Q: The target is a 4'-phosphopantetheinyl transferase superfamily protein from Rothia nasimurium.

Target sequence: MPIEPLLFHQENQLELFLYDADPLKELLSPADYLGQLEPHELQQAQNFTQRFLGQQWLLQRWLAKRAIASYTEQSVESIRWQTTSTGKPVQPSCSLSVSHTGSVLAVLLGPSEYSLGIDCESLEVSPLIQEKALRLIRYFHPADQAHLYLALETDCFVPTFLTLWTRSEALYKLAGRESLAETLGKVALLDSPAAHNGMQVDGIRTLGTDFRLPCLLSYAWSLRV

Starting minibinder: SDDDDDLRFIAVYVLEDENGERYLIVVFENDDDDTVVAFVFVYDDDDDRFRLSSVYRFPADLEDLFLFLLDRADGYDEVDDVLDFGRDNDQD

Co-folded model of the target and the binder:
């Protein structure tokens, strides 16, 4: 049975997959995917305090392996989940970045010579998110702060903030997660509209942003130097 | 003075990461030197209790960002952001 992503985007040898595990739980039985996962992954799912989180984790792991297998032209069963010493996913034949929000999974894949970062956030946010995000405005580049204040006046604050936040997180992941605080203020990230066409950050790094219900996602890539 | 080491409680969080590992994170502020002090405990399945794993100390002007990361850690993906932030900004 073909599994269709909510979004598939291809650009500059990059492939972006967006999945929602919730509807797939209704279409798939565990027998459809558990046999393609590693025994330690099956054991690891038992560690979650709530069983539905463990089930969701297994399904999302399987979807990530399907995306990797598709990109690398391998079988799903041959994909071994590999991580750095800090727990970040890596693969020997490609670069990847992964992000989750609730049941939604985003997977960005590209050639090994690329550095990648991706972040997704739910558009169905807590009503408290604006109050919490207002406390963060001072951390961003002054031009972005100005955009955020304007967005408050025009009732667009939350989507503007999530655009800024996901772009910041994607760049943070692209840079190897070295300093979030420095990433937030370093360059202006709201000077371009949200679109999945690339936006040059500094002539080297490229950003894309996509609004796809139920989430907003941003992704970043550059040639590894 | 004895007051120089007094810690003011800010918040406590229980998180679960991508591996199902559980964390208890207790956040204090030291008003004497304007730092945040975060105690990170990891649940030890063998002993059925939390054990202290790390203590991070960083400037109090990063508190709002750290608390935002803690609030956003509502799934297994965001816990790495919290732990990486603590490690990256630790002054020790």
């Amino acid at each position: 049975m073909p599994i269709e992503p909510l979004l598939f985007h291809q650009e500059n040898q990059l492939e972006l997959f967006l999945y929602d595990a919730d509807p797939l739980k209704e279409l798939l039985s565990p027998a459809d995917y558990l046999g393609q996962l590693e025994p330690h992954e099956l054991q690891q799912a038992q560690n979650f305090t709530q069983r539905f989180l463990g089930q969701q984790w297994l399904l999302q792991r399987w979807l990530a392996k399907r995306a990797i297998a598709s990109y690398t032209e391998q079988s799903v069963e041959s994909i071994r989940w590999q991580t750095t010493s800090t727990g970040k996913p890596v693969q020997p034949s490609c670069s990847l970045s992964v992000s989750h929000t609730g049941s939604v999974l985003a997977v960005l894949l590209g050639p090994s010579e690329y550095s990648l970062g991706i972040d997704c956030e739910s558009l169905e946010v807590s009503p408290l998110i604006q109050e919490k995000a207002l406390r963060l405005i001072r951390y961003f580049h002054p031009a972005d702060q100005a955009h955020l204040y304007l967005a408050l006046e025009t009732d667009c604050f939350v989507p503007t903030f999530l655009t800024l936040w996901t772009r910041s997180e994607a760049l943070y992941k692209l840079a190897g997660r070295e300093s979030l605080a420095e990433t937030l203020g370093k360059v202006a990230l709201l000077d371009s509209p949200a679109a999945h066409n690339g936006m040059q950050v500094d002539g080297i790094r490229t950003l894309g942003t996509d609004f796809r219900l139920p989430c907003l996602l941003s992704y970043a890539w550059s040639l590894r130097v | 003075s004895d007051d120089d080491d007094d810690l003011r409680f800010i918040a406590v969080y229980v998180l679960e990461d991508e591996n199902g590992e559980r964390y208890l994170i207790v956040v204090f502020e030291n008003d004497d030197d304007d730092t945040v002090v975060a105690f990170v405990f990891v649940y030890d399945d063998d002993d059925d209790r939390f054990r202290l794993s790390s203590v991070y100390r960083f400037p109090a002007d990063l508190e709002d960002l750290f608390l935002f990361l803690l609030d956003r850690a509502d799934g297994y993906d965001e816990v790495d952001d919290v732990l990486d932030f603590g490690r990256d900004n630790d002054q020790d």

A: All structures and binding effects here are computed predictions, not measurements.

Q: The binder's E18, in a loop, hydrogen-bonds through its backbone to target W57, while G20, in strand 2, grazes target N47 and F48. What do E18D and G20A do together?

A: Predicted affinity rises, and this mutant becomes the working design. D18 keeps the W57 bond and adds one to target H100, while A20 rests against N47 and F48, although binder N19 and R22 lose contacts. The added methyl may fill a small gap, but neither mutation can be credited alone.

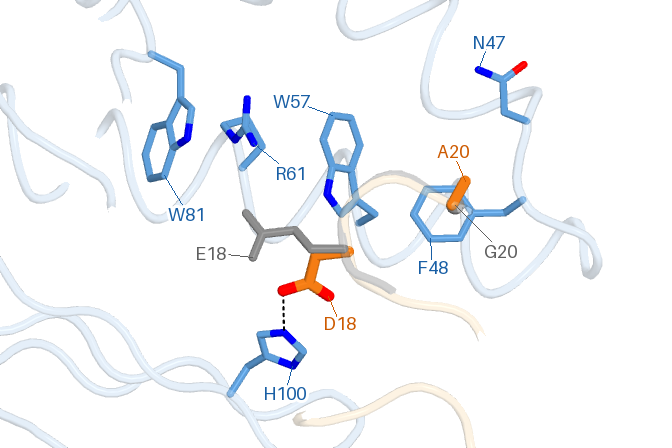
E18D and G20A near target N47, F48, W57 and H100, with old side chains gray, new ones orange and target residues blue. Only one of the repeated predictions is pictured each time, with dashes for its possible hydrogen bonds; only those that persist from model to model count as bonds in the text.

Q: Binder D64, in helix 1, lies against target R135 and Y139 and forms a salt bridge with R138. Loop residue D77 touches target H100 and hydrogen-bonds to the G102 backbone. What about D64Y with D77T?

A: Predicted affinity falls sharply, and no reliable binding arrangement emerges. Losing an acid beside two arginines could be costly, though either mutation may be responsible.

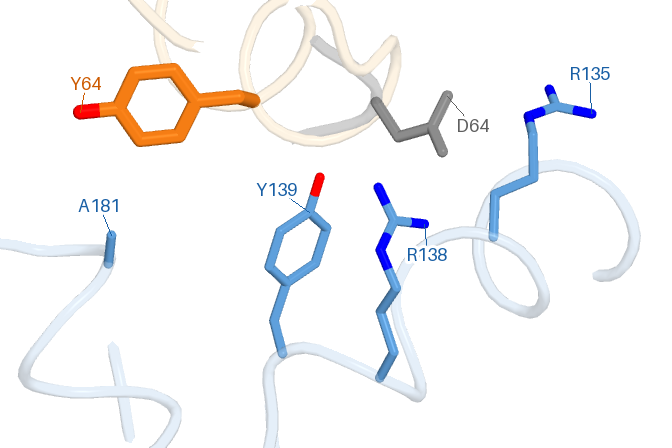
D64Y overlaid on the working design's pose, near target R135, R138 and Y139.

Q: Binder F41, in strand 3, has no consistent contact with the target. How does F41Y fare?

A: Predicted affinity holds about level, so F41 stays. The tyrosine makes no lasting contact either. Binder D81 and D84 lose their salt bridges to target R177 while small contacts appear elsewhere, hinting that those bridges are dispensable.

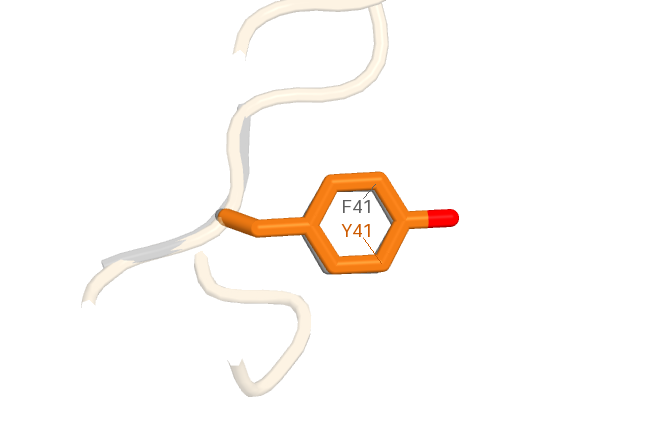
F41Y, with no target residue close enough to draw.

Q: The binder's loop residue E78 sits near a like charge, target D119. What if E78D shortens it?

A: That is expected to hurt badly. D78 has no stable contact, and binder E16, D64 and L65 each lose an interaction. Withdrawing from a like charge would seem favorable, so the local contacts don't explain this result.

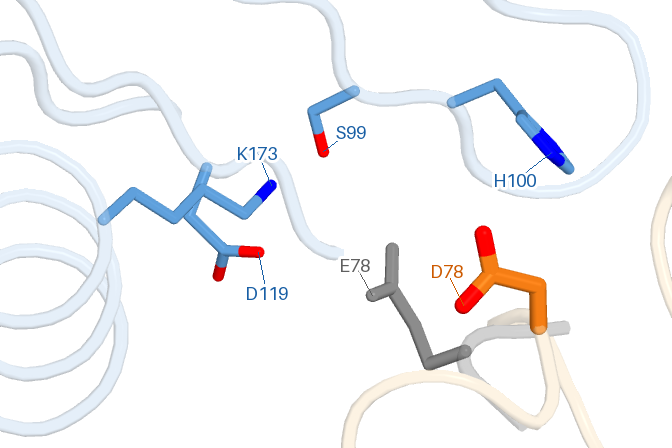
E78D near target H100, D119 and K173.

Q: In helix 1, binder F68 nestles among target I129, K132, L136, F161 and W165. What happens with F68K?

A: Predicted affinity falls steeply, with no dependable placement of the binder. Lysine probably fails to replace the ring's packing and brings a charge into a largely hydrophobic pocket.

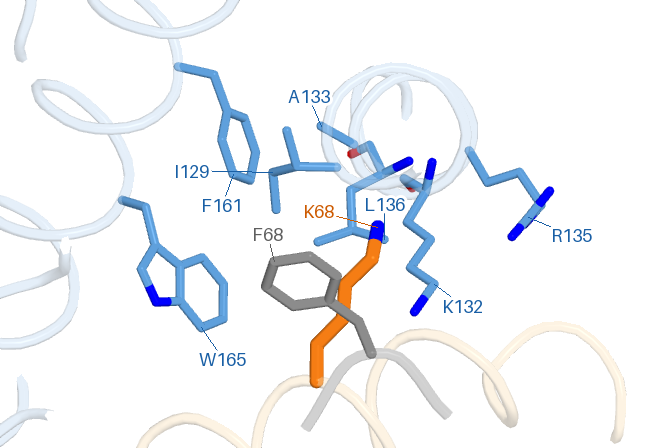
F68K overlaid on the working design's pose, among target I129, K132, L136, F161 and W165.

Q: And F68R, in that same pocket?

A: It too is expected to hurt greatly, leaving the binding mode uncertain. Arginine has a flat end group, but its charge likely suits neither the hydrophobic walls nor target K132.

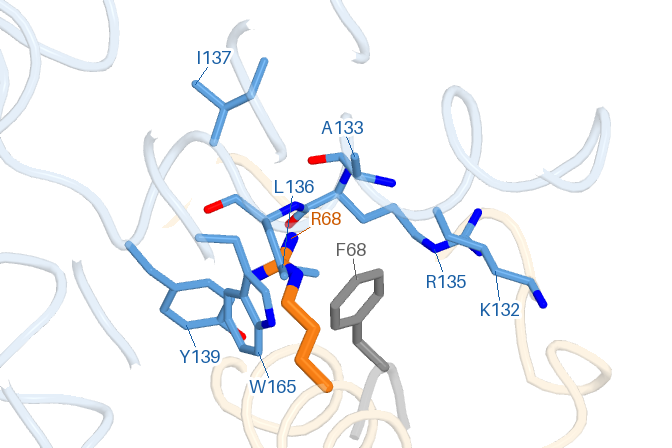
F68R overlaid on the working design's pose, near target K132, R135, L136 and W165.

Q: Binder N19, in a loop, only brushes target Q44. What does N19Y do?

A: Predicted affinity is essentially unchanged, and the mutation is not kept. Y19 hydrogen-bonds to the backbone of target G87, and binder R22 and D88 gain contacts, but the R177 salt bridges disappear. The gains and losses may cancel.

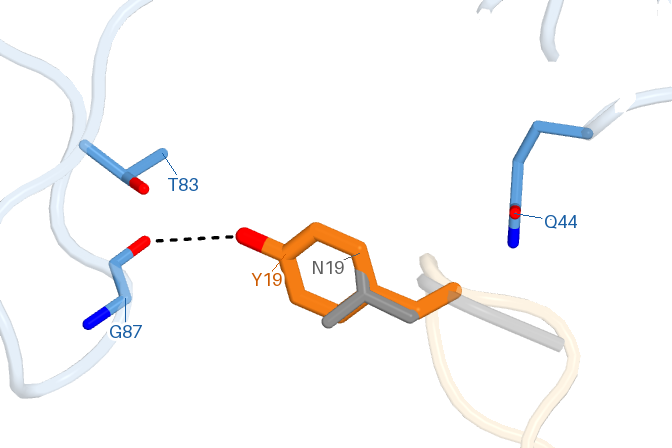
N19Y near target Q44, T83 and G87.

Q: Binder R72, in helix 1, pairs with target E121. D81, in helix 2, pairs with target R177 but lies near the acidic E169. What comes of R72W plus D81A?

A: A large fall in predicted affinity. The binder shifts, neither new residue holds a contact, and its F68 and D71 lose interactions with target I129 and K132. Removing both charge pairs may unseat it, but the two effects can't be separated.

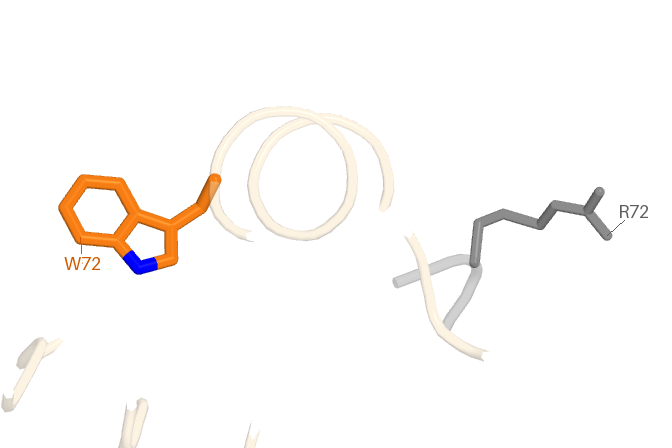
R72W with the earlier binder overlaid on the new pose and no target residue close enough to draw.

Q: What about F68M with D77Q, changing the binder's ring in the hydrophobic pocket and its acid by target H100 and G102?

A: The pair is expected to hurt severely, and no convincing complex is predicted. Flexible methionine may fill the pocket less well than a ring, or glutamine may fit poorly beside H100. Neither is tested alone.

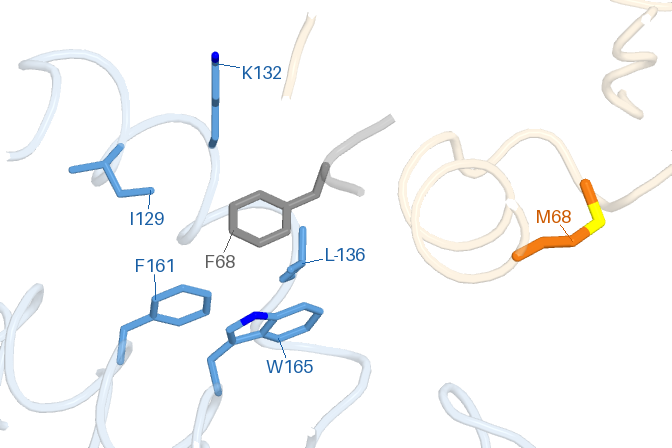
F68M overlaid on the working design's pose, among target I129, L136, F161 and W165.

Q: Binder R22, in strand 2, makes slight contact with target T49, and D84, in helix 2, pairs with target R177. How do R22P and D84E fare?

A: Predicted affinity falls a long way, and the binder's position becomes unclear. Proline lacks the backbone hydrogen that strands use to pair, so it may disrupt the fold, though D84E could also contribute.

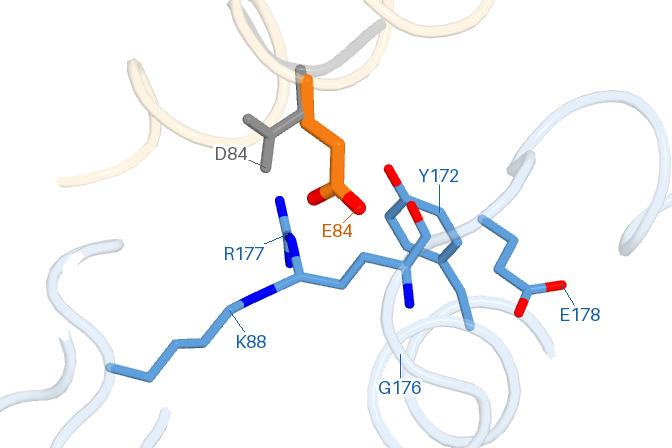
D84E overlaid on the working design's pose, near target Y172, R177 and E178.

Q: In strand 1, binder E16 leans on target F48 and T49 and hydrogen-bonds to both the side chain and backbone of T49. What follows from E16S?

A: It is expected to hurt a great deal. S16 keeps no regular contact, the binder moves, and its A20, D64 and L65 lose interactions. Serine is probably too short to replace the acid's grip on T49.

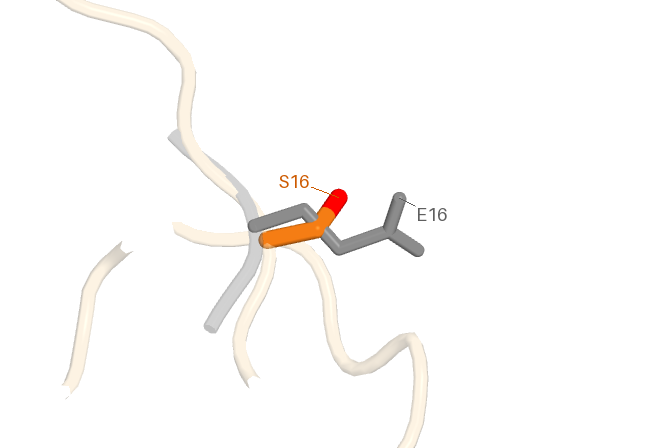
E16S with the earlier binder overlaid on the new pose and no target residue close enough to draw.

Q: Binder D81 sits between target R177 and E169. What does D81Y do by itself?

A: Predicted affinity falls. The ring lies against target E169, Y172, K173 and R177, but the salt bridge is gone. The extra packing apparently does not compensate for losing an acid near basic residues.

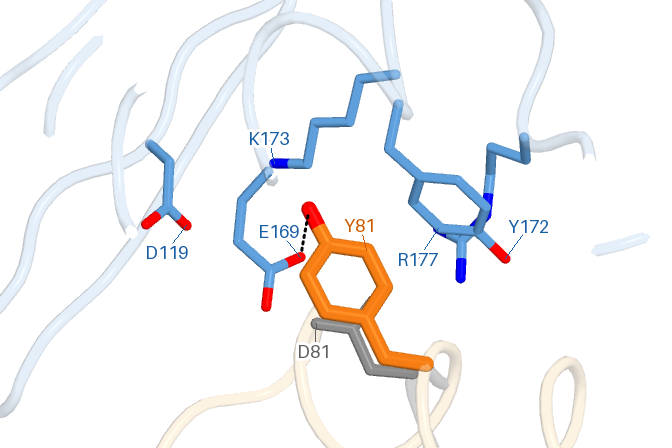
D81Y near target E169, Y172, K173 and R177.

Q: What about D64N alone, at the binder's acid that contacts target R135, R138 and Y139?

A: Predicted affinity falls drastically, without a trustworthy docked structure. Asparagine is nearly the same size but neutral, so the negative charge probably matters here. That also fits the mutant containing D64Y.

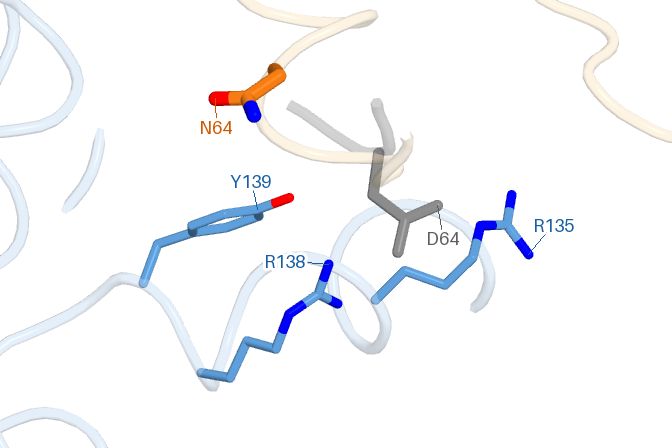
D64N overlaid on the working design's pose, near target R135, R138 and Y139.

Q: The backbone of binder D61, in helix 1, hydrogen-bonds to target R138 and Y139. How does D61E compare?

A: Predicted affinity hardly moves, so D61 remains. E61 makes the same bonds, presumably because they don't depend on side-chain length. Binder L65's bond to Y139 and the R177 salt bridges drop out with little net effect.

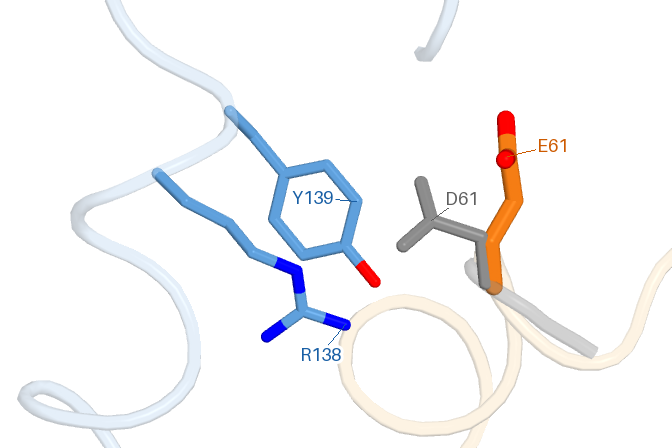
D61E beside target R138 and Y139.

Q: And D81E, lengthening the binder's acid that pairs with target R177 near E169?

A: This is expected to help, and it joins E18D and G20A in the working design. E81 remains near E169 and gives up the R177 bridge, but now rests on target Y172, while binder R22 regains target T49. Tyrosine also reaches Y172, so the benefit may come from combining that reach with a negative charge.

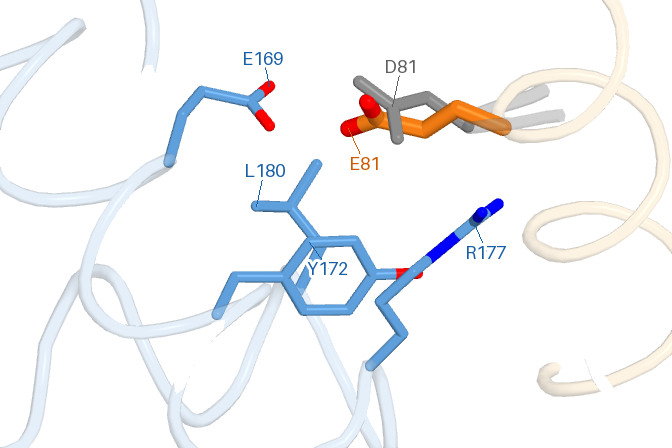
D81E near target E169, Y172, R177 and L180.

Q: In this working design, the backbone of binder N19 hydrogen-bonds to target Q44. What does N19Y do here?

A: Predicted affinity falls. Y19 only skims target Q44 and N47, binder D18 and Y76 lose hydrogen bonds, and R22 leaves T49. The same mutation is about neutral alongside D81, so its cost may depend on how the loop already sits.

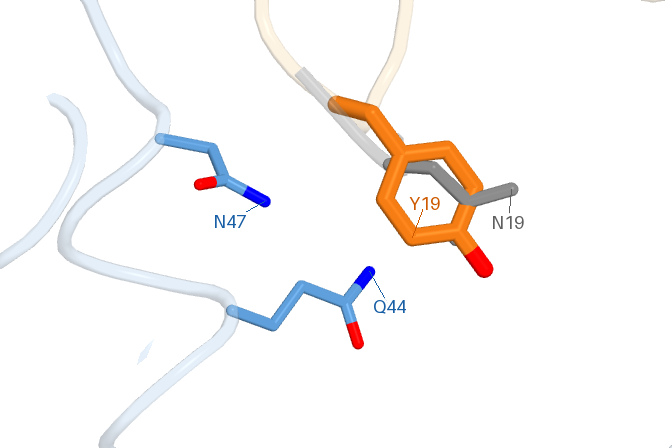
N19Y near target Q44 and N47.

Q: Binder E16 holds target F48 and T49. L65, in helix 1, sits among target L136, Y139, W165, L180, A181 and L184, with a backbone bond to Y139. What about E16D with L65Y?

A: Together they are expected to hurt heavily. D16 preserves the glutamate's contacts, whereas Y65 loses A181 and the Y139 bond, and binder L69 leaves L180. A few new contacts appear elsewhere. Crowding by tyrosine is plausible, but E16D isn't ruled out.

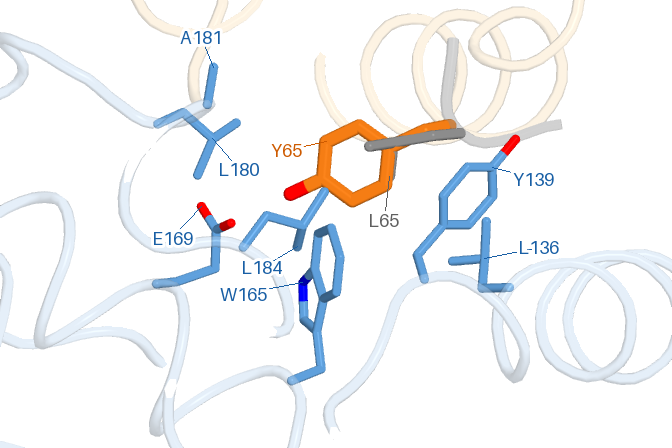
L65Y among target L136, Y139, W165, L180, A181 and L184.

Q: Which design comes out best?

A: The one carrying E18D, G20A and D81E, with higher predicted affinity than the start and a confidently modelled interface.

Final sequence: SDDDDDLRFIAVYVLEDDNAERYLIVVFENDDDDTVVAFVFVYDDDDDRFRLSSVYRFPADLEDLFLFLLDRADGYDEVDEVLDFGRDNDQD

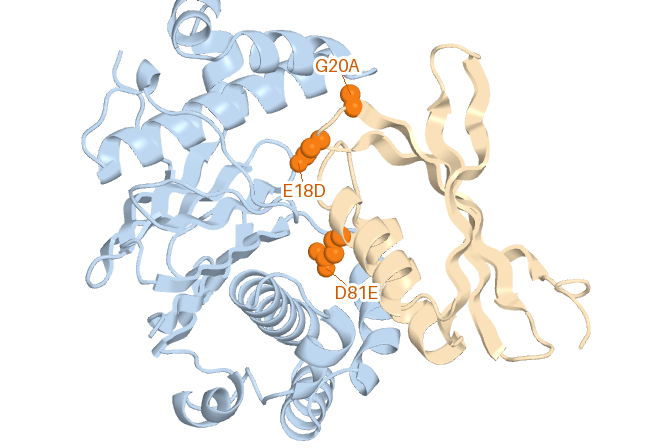
The final complex, with the target pale blue, the binder pale orange and side chains that differ from the start as orange spheres.

Q: What does this target want from a binder?

A: The predictions favor a helix that presents hydrophobic L65, F68 and L69 to the target surface around L136 and W165. Around that core, they favor an acid at binder position 64 facing target R135 and R138, while binder D71 and R72 pair with target K132 and E121.

Beyond the helix, they favor binder E16 hydrogen-bonding to target T49, D18 together with a small A20 by target N47 and F48, and glutamates at 78 and 81. Binder Y76 and D77 contact target H100, though neither is tested alone. Positions 41 and 61 tolerate the conservative mutations tried.

They argue against a positive charge at 68, a neutral residue at 64, serine at 16, aspartate at 78 and tyrosine at 81 or, alongside E81, at 19. Tyrosine at 65, tryptophan at 72 and proline at 22 are suspect, but appear only in double mutants.